# Side-chain edits in a minibinder against PTS sugar transporter subunit IIB

The surface covered by this binder centered on one helix and the nearby loops of PTS sugar transporter subunit IIB from Actinomycetes, a patch with both nonpolar and charged side chains. The binder was a helical minibinder of 74 residues. All structures and binding effects here were computed, so treat them as plausible estimates rather than measurements.

Target sequence: MKIITVCTMGIGTSILLKMNVEKVLDQLGLSGSVEASDLGSARGASQSADLIMTNAEMARALSDVAVPVAVVHNFMDTEEIARALREAARQ

Starting binder: PSRMEFAISFKRVERKVVRRGERLGFGKRSIDLFKDAMDDIFERGYDQVVNHSDDRLEILMFEIFLVIKKYNDN

Structure prediction before any mutation:
Amino acid sequence: MKIITVCTMGIGTSILLKMNVEKVLDQLGLSGSVEASDLGSARGASQSADLIMTNAEMARALSDVAVPVAVVHNFMDTEEIARALREAARQ
Amino acid sequence: PSRMEFAISFKRVERKVVRRGERLGFGKRSIDLFKDAMDDIFERGYDQVVNHSDDRLEILMFEIFLVIKKYNDN
């Protein structure tokens, strides 16, 4: 499973989300790779990804990609991230 | 740069950003969370940051610091 994290204003917050998604994957015993991206690269990278995780603003900007997009409101909230991953896995 | 050489630069920039947050009045919890996040980013995001100059690292780190402050201040 390949996950791309995208954030609104820069690569730094995408990396923050990547870090927390990796922690949650470990906690849930799920295998996968997570790559941080910016918006300019995300459309290209989505072609090889199974899931994009991002905020609500970026989800709107990525509404035309074929890959599922999961919205996370608080990137520090590991319970929210876990819920988003479980929801994406049912699809 | 080697991983050791980059680690030295990364930590130097982190300390600069911490001092900036202290001068701006950021709380101790936000500073502690930022330091933890920087350790995690060095370990989990190395490939994403290793080619950044000190100036770009500073911008990236302060951006993250502001996000951490936002989630920890009401």

Each candidate was made from, and compared with, the best design so far, called the parent sequence. Edits always refer to the binder.

## p.Ala37Val/p.Val49Met

Predicted affinity increased following p.Ala37Val/p.Val49Met, both in helix 2. Ala37 had only grazed target Leu16 and Met19, whereas valine nestled against both and reached Met76. Met49 likewise firmed up a marginal contact with target Ile15.

Binder Tyr46 also settled onto target Ile15, Lys18 and Met19, while binder Ile41, Arg44 and Leu60 lost some packing. Fuller nonpolar coverage probably helped, though neither edit was tested alone. Both were carried forward.

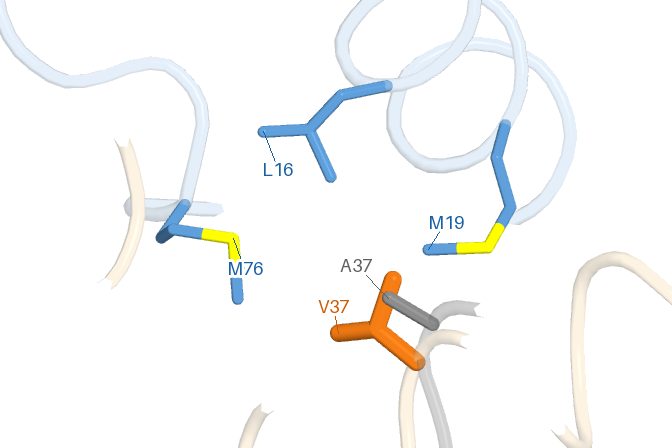
The p.Ala37Val site, with the old side chain in gray, the new one in orange and target Leu16, Met19 and Met76 in blue. Only one of the repeated predictions is pictured each time, with dashes for its possible hydrogen bonds; some don't hold up in repeat predictions, and the text doesn't count them.

## p.Arg44Lys/p.Tyr46Arg

With the binder carrying p.Arg44Lys/p.Tyr46Arg, affinity was expected to fall sharply. In helix 2, Arg44 had formed salt bridges with target Glu22 and Asp26. Tyr46 had lain across target Ile15, Lys18, Met19 and Glu22, hydrogen bonding to the last. The candidate had no reliable placement, suggesting that positive charge alone could not replace those interactions.

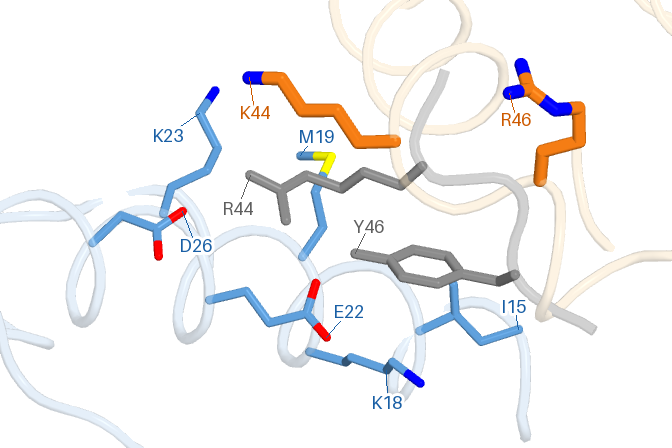
The p.Arg44Lys/p.Tyr46Arg variant overlaid on the parent's pose, with target Ile15, Lys18, Met19, Glu22, Lys23 and Asp26.

## p.Asp40Met

With p.Asp40Met, the modelled complex seemed much more loosely bound. Asp40, in helix 2, had rested against target Met19 and paired with Lys23. Methionine offered nonpolar surface but no charge for that salt bridge, a possible cause, although no dependable pose emerged to check it.

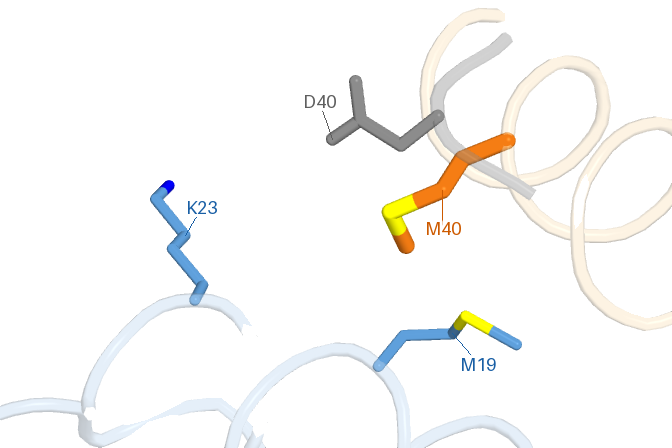
The p.Asp40Met edit beside target Met19 and Lys23.

## p.Ile41Tyr

The p.Ile41Tyr variant was predicted to lose a great deal of affinity. Ile41, in helix 2, had only brushed target Ile15 and Met19. The tyrosine version could not be placed with confidence, perhaps because that light contact left too little room for an aromatic ring.

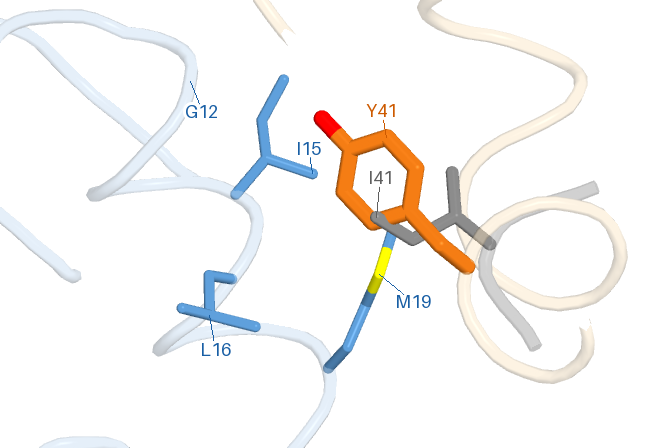
The p.Ile41Tyr edit among target Gly12, Ile15, Leu16 and Met19.

## p.Tyr46Leu/p.Glu63Leu

The binder bearing p.Tyr46Leu/p.Glu63Leu fell far short of the parent sequence in predicted binding. Leucine could reproduce neither the hydrogen bond from Tyr46 to target Glu22 nor the one from Glu63, in helix 3, to the backbone of target Gly12. The pose became uncertain, and either loss might have been responsible.

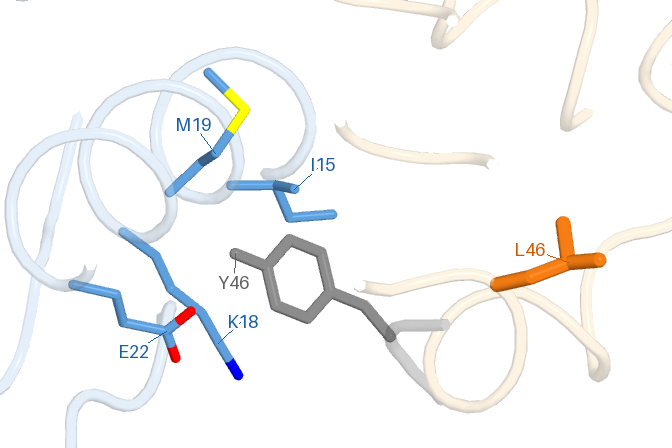
The p.Tyr46Leu edit, overlaid on the parent's pose, with target Ile15, Lys18, Met19 and Glu22.

## p.Gly27Ser/p.Gln48Asp

Computed affinity was roughly maintained after p.Gly27Ser/p.Gln48Asp. Binder position 27, in a loop, made no lasting target contact with either residue. In helix 2, Asp48 still leaned on target Ile15 but lacked glutamine's hydrogen bond to the backbone of target Ala36. Neither edit was kept.

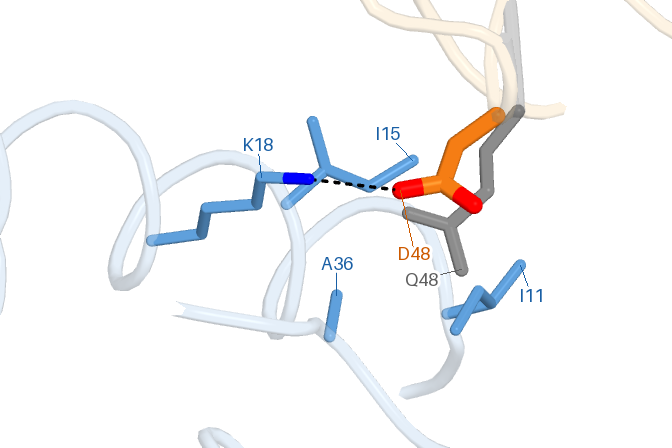
The p.Gln48Asp edit near target Ile11, Ile15, Lys18 and Ala36.

## p.Asp40Glu/p.Arg44Lys

Once the binder carried p.Asp40Glu/p.Arg44Lys, its predicted affinity dropped steeply. Both edits preserved charge, yet no convincing bound arrangement was found. The salt bridges from Asp40 to target Lys23, and from Arg44 to target Glu22 and Asp26, may have depended on side-chain length and shape.

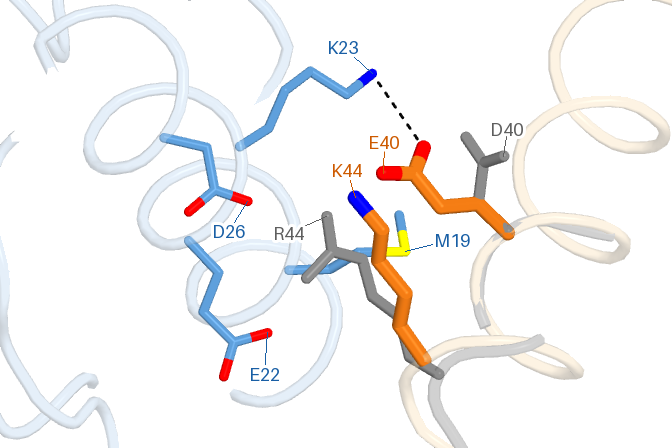
The p.Asp40Glu/p.Arg44Lys edits with target Met19, Glu22, Lys23 and Asp26.

## p.Gln48Asp

With p.Gln48Asp alone, the computed complex seemed more loosely bound. Asp48 stayed against target Ile15 and traded the Ala36 hydrogen bond for a salt bridge with target Lys18. Meanwhile binder Arg44 lost its bridge to target Glu22, and binder Tyr46 slipped off target Ile15 and Lys18, which may have outweighed the gain. The contacts did not explain why this edit had been tolerated alongside p.Gly27Ser.

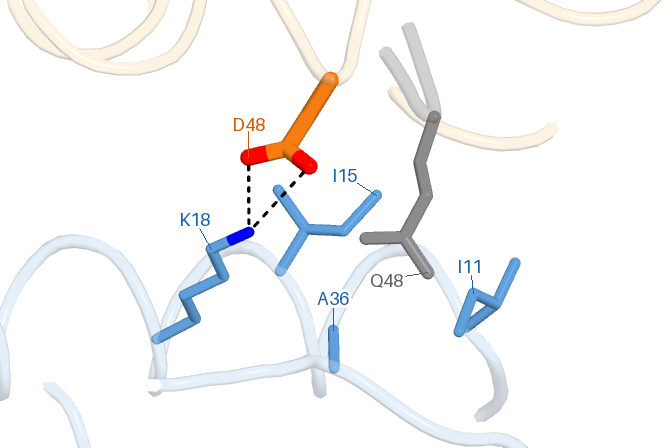
The single p.Gln48Asp edit with target Ile11, Ile15, Lys18 and Ala36.

## p.Gln48Met

The p.Gln48Met variant was expected to lose affinity. Methionine kept the contact with target Ile15 but not the hydrogen bond to Ala36, and binder Tyr46 lost its packing against target Ile15, Lys18 and Met19. Glutamine's amide may have helped position this stretch of helix 2.

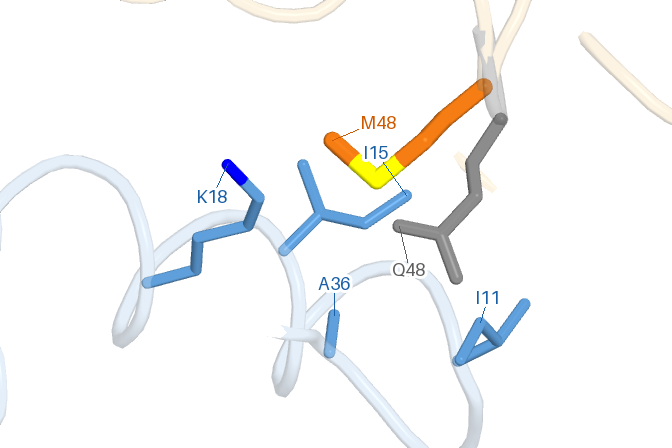
The p.Gln48Met edit beside target Ile11, Ile15, Lys18 and Ala36.

## p.Ile41Ala

The binder bearing p.Ile41Ala heavily underperformed the parent sequence in the predictions. Alanine sat against target Met19, which isoleucine had only skimmed, and binder Arg44 and Leu60 picked up contacts. However, binder Tyr46 came away from target Ile15, Lys18 and Met19. The helix may have settled differently, though these shifts hardly explained so large a loss.

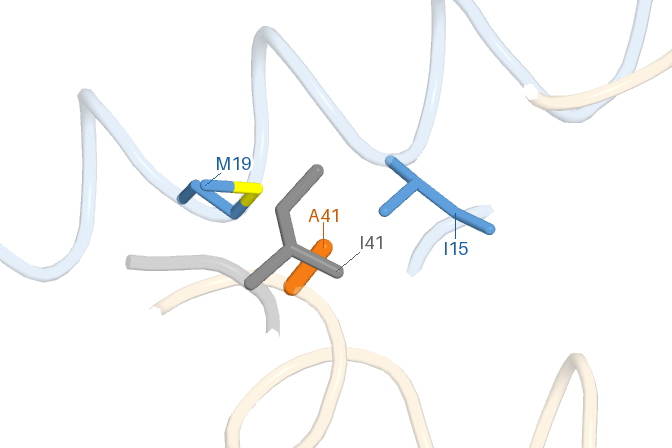
The p.Ile41Ala edit with target Ile15 and Met19.

## p.Tyr46His

Relative to the parent sequence, modelled affinity decreased following p.Tyr46His. Histidine made only glancing contact with target Lys18, Met19 and Glu22, losing the Ile15 contact and the Glu22 hydrogen bond. Its smaller, more polar ring probably covered this patch less well, despite a new hydrogen bond from binder Gln48 to target Lys18.

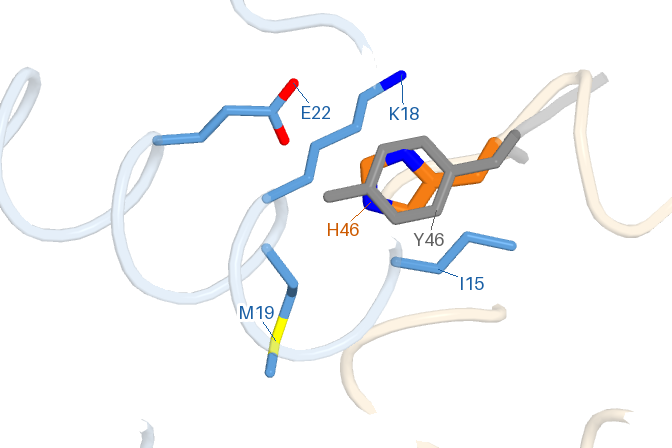
The p.Tyr46His edit with target Ile15, Lys18, Met19 and Glu22.

## p.Tyr46Arg/p.Glu63Gln

For a binder carrying p.Tyr46Arg/p.Glu63Gln, affinity was predicted to fall a long way. The edits removed the aromatic ring lying on the target helix and neutralized the carboxylate bonded to target Gly12's backbone. No trustworthy pose resulted. This fitted the earlier losses on replacing Tyr46, but left the role of Glu63 unresolved.

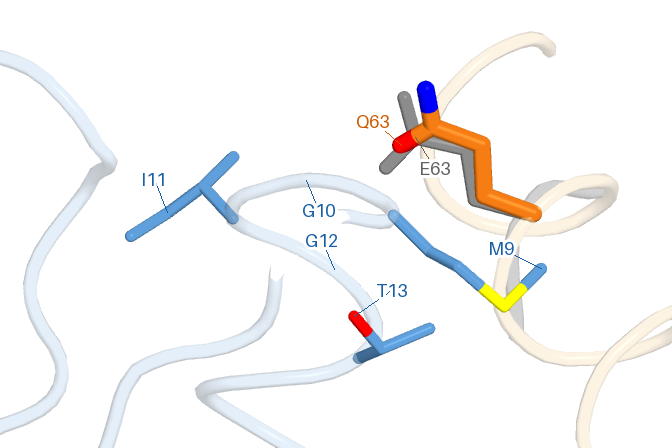
The p.Glu63Gln edit beside target Met9, Gly10, Ile11, Gly12 and Thr13.

## p.Ile41Thr/p.Arg44Lys

With p.Ile41Thr/p.Arg44Lys, the predicted complex seemed far looser. Threonine put a hydroxyl where isoleucine had faced nonpolar target Ile15 and Met19, and lysine replaced the guanidinium that had bridged target Glu22 and Asp26. Either could have hurt, and the binder's position was too uncertain to read new contacts.

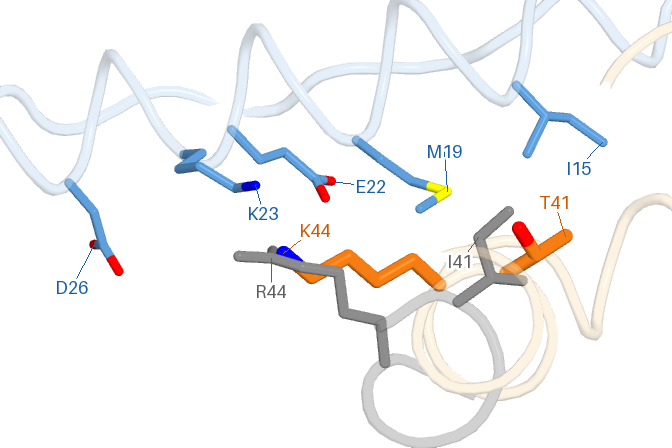
The p.Ile41Thr/p.Arg44Lys edits with target Ile15, Met19, Glu22, Lys23 and Asp26.

## p.Arg44Lys/p.Gln48Asp

The p.Arg44Lys/p.Gln48Asp variant lost predicted affinity. Lys44 made no persistent target contact, suggesting that lysine could not sustain arginine's salt bridges. Asp48 touched target Ile15 and paired with Lys18, while binder Tyr46 lost its hold on target Ile15, Lys18 and Met19. The parent sequence still carried only p.Ala37Val/p.Val49Met.

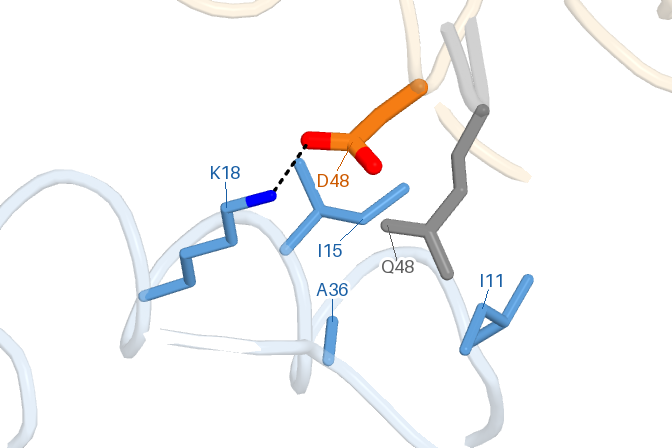
This candidate's p.Gln48Asp edit with target Ile11, Ile15, Lys18 and Ala36.

## p.Leu60Ala

The binder bearing p.Leu60Ala far outperformed the parent sequence in computed binding. Leu60, in helix 3, had scarcely reached target loop residues Ile11 and Gly12, whereas alanine fitted against Ile11. Binder Ile41 now engaged target Ile15 and Leu16, and binder Arg44 gained a backbone hydrogen bond with target Lys18.

The smaller side chain plausibly let the binder seat more closely, even though Arg44 gave up its bridge to target Asp26 and Tyr46 its packing against target Ile15 and Lys18. The edit was carried forward.

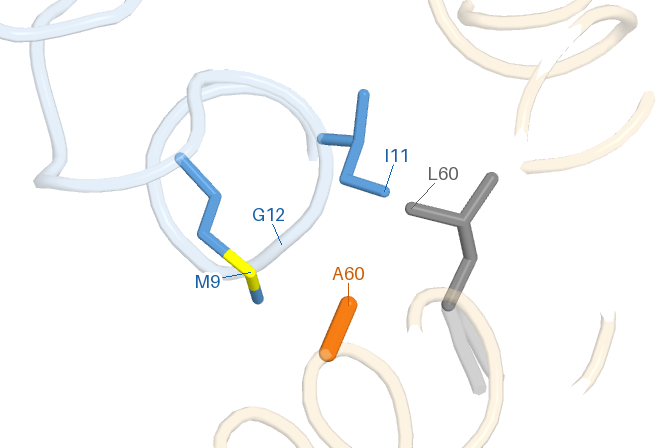
The p.Leu60Ala edit next to target Met9, Ile11 and Gly12.

## p.Met49Val/p.Lys70Ala

Predicted affinity increased after p.Met49Val/p.Lys70Ala. Restoring valine at position 49 lightened the contact with target Ile11 and Ile15. Ala70, in helix 3, just reached target Asn74, where lysine had had no stable partner.

Binder Ile41, Gln48 and Arg56 gained packing against target Met19, Ile15 and Met9, respectively. Binder Val37 drew back from target Met19 and Met76, and binder Asp40 lost its bridge to target Lys23. Neither edit could be credited alone, and both were kept.

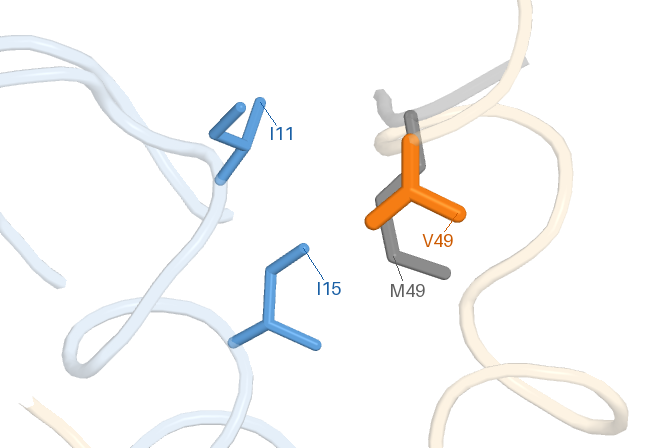
The p.Met49Val edit with target Ile11 and Ile15.

## p.Asp40His

With the binder carrying p.Asp40His, affinity was expected to fall sharply. Histidine lay against target Met19 as aspartate had, but binder Arg44 lost its own contact with that residue. The parent sequence already lacked the bridge to target Lys23, so crowding or a less favorable local charge seemed likelier causes than a broken ion pair. The edit was dropped.

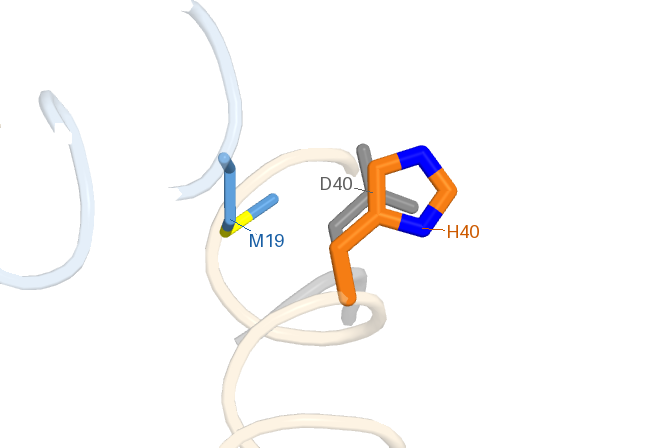
The p.Asp40His edit beside target Met19.

## The resulting design and what this target wants

The best design was the p.Met49Val/p.Lys70Ala candidate, which differed from the start by p.Ala37Val/p.Leu60Ala/p.Lys70Ala. It ranked far above the start in predicted binding, with a confidently modelled interface.

Final binder: PSRMEFAISFKRVERKVVRRGERLGFGKRSIDLFKDVMDDIFERGYDQVVNHSDDRLEIAMFEIFLVIKAYNDN

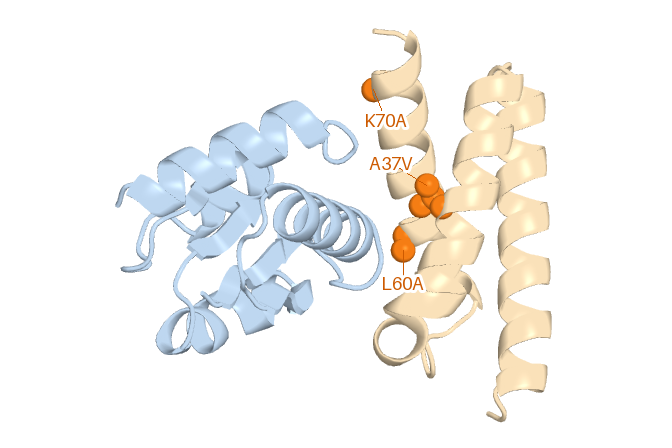
The whole final complex, with the target in pale blue, the binder in pale orange and side chains that differ from the start as orange spheres.

On binder helix 2, the predictions favored a short acid at position 40 against target Met19, isoleucine at 41 over target Ile15 and Met19, arginine at 44 paired with target Glu22, and glutamine at 48 against target Ile15. Valine at 37 was favored only as part of a pair. Tyrosine was preferred at 46 when tested, although it was not among the final design's main contacts.

On helix 3, they favored a small side chain at 60, facing target Ile11. Binder Arg56, Ile59 and Ile64 covered the target around Met9, Gly12 and Thr13, while binder Val67, Ile68 and Tyr71 covered the target loop from Asn74 to Asp77. No alternatives were tried at those positions.

The predictions disfavored replacing Asp40, enlarging or shrinking Ile41, and swapping Gln48 alone for aspartate or methionine. Every candidate with lysine at 44 also ranked lower, although that edit never appeared alone. Overall, they favored close nonpolar fit bordered by charged side chains of matching length and shape.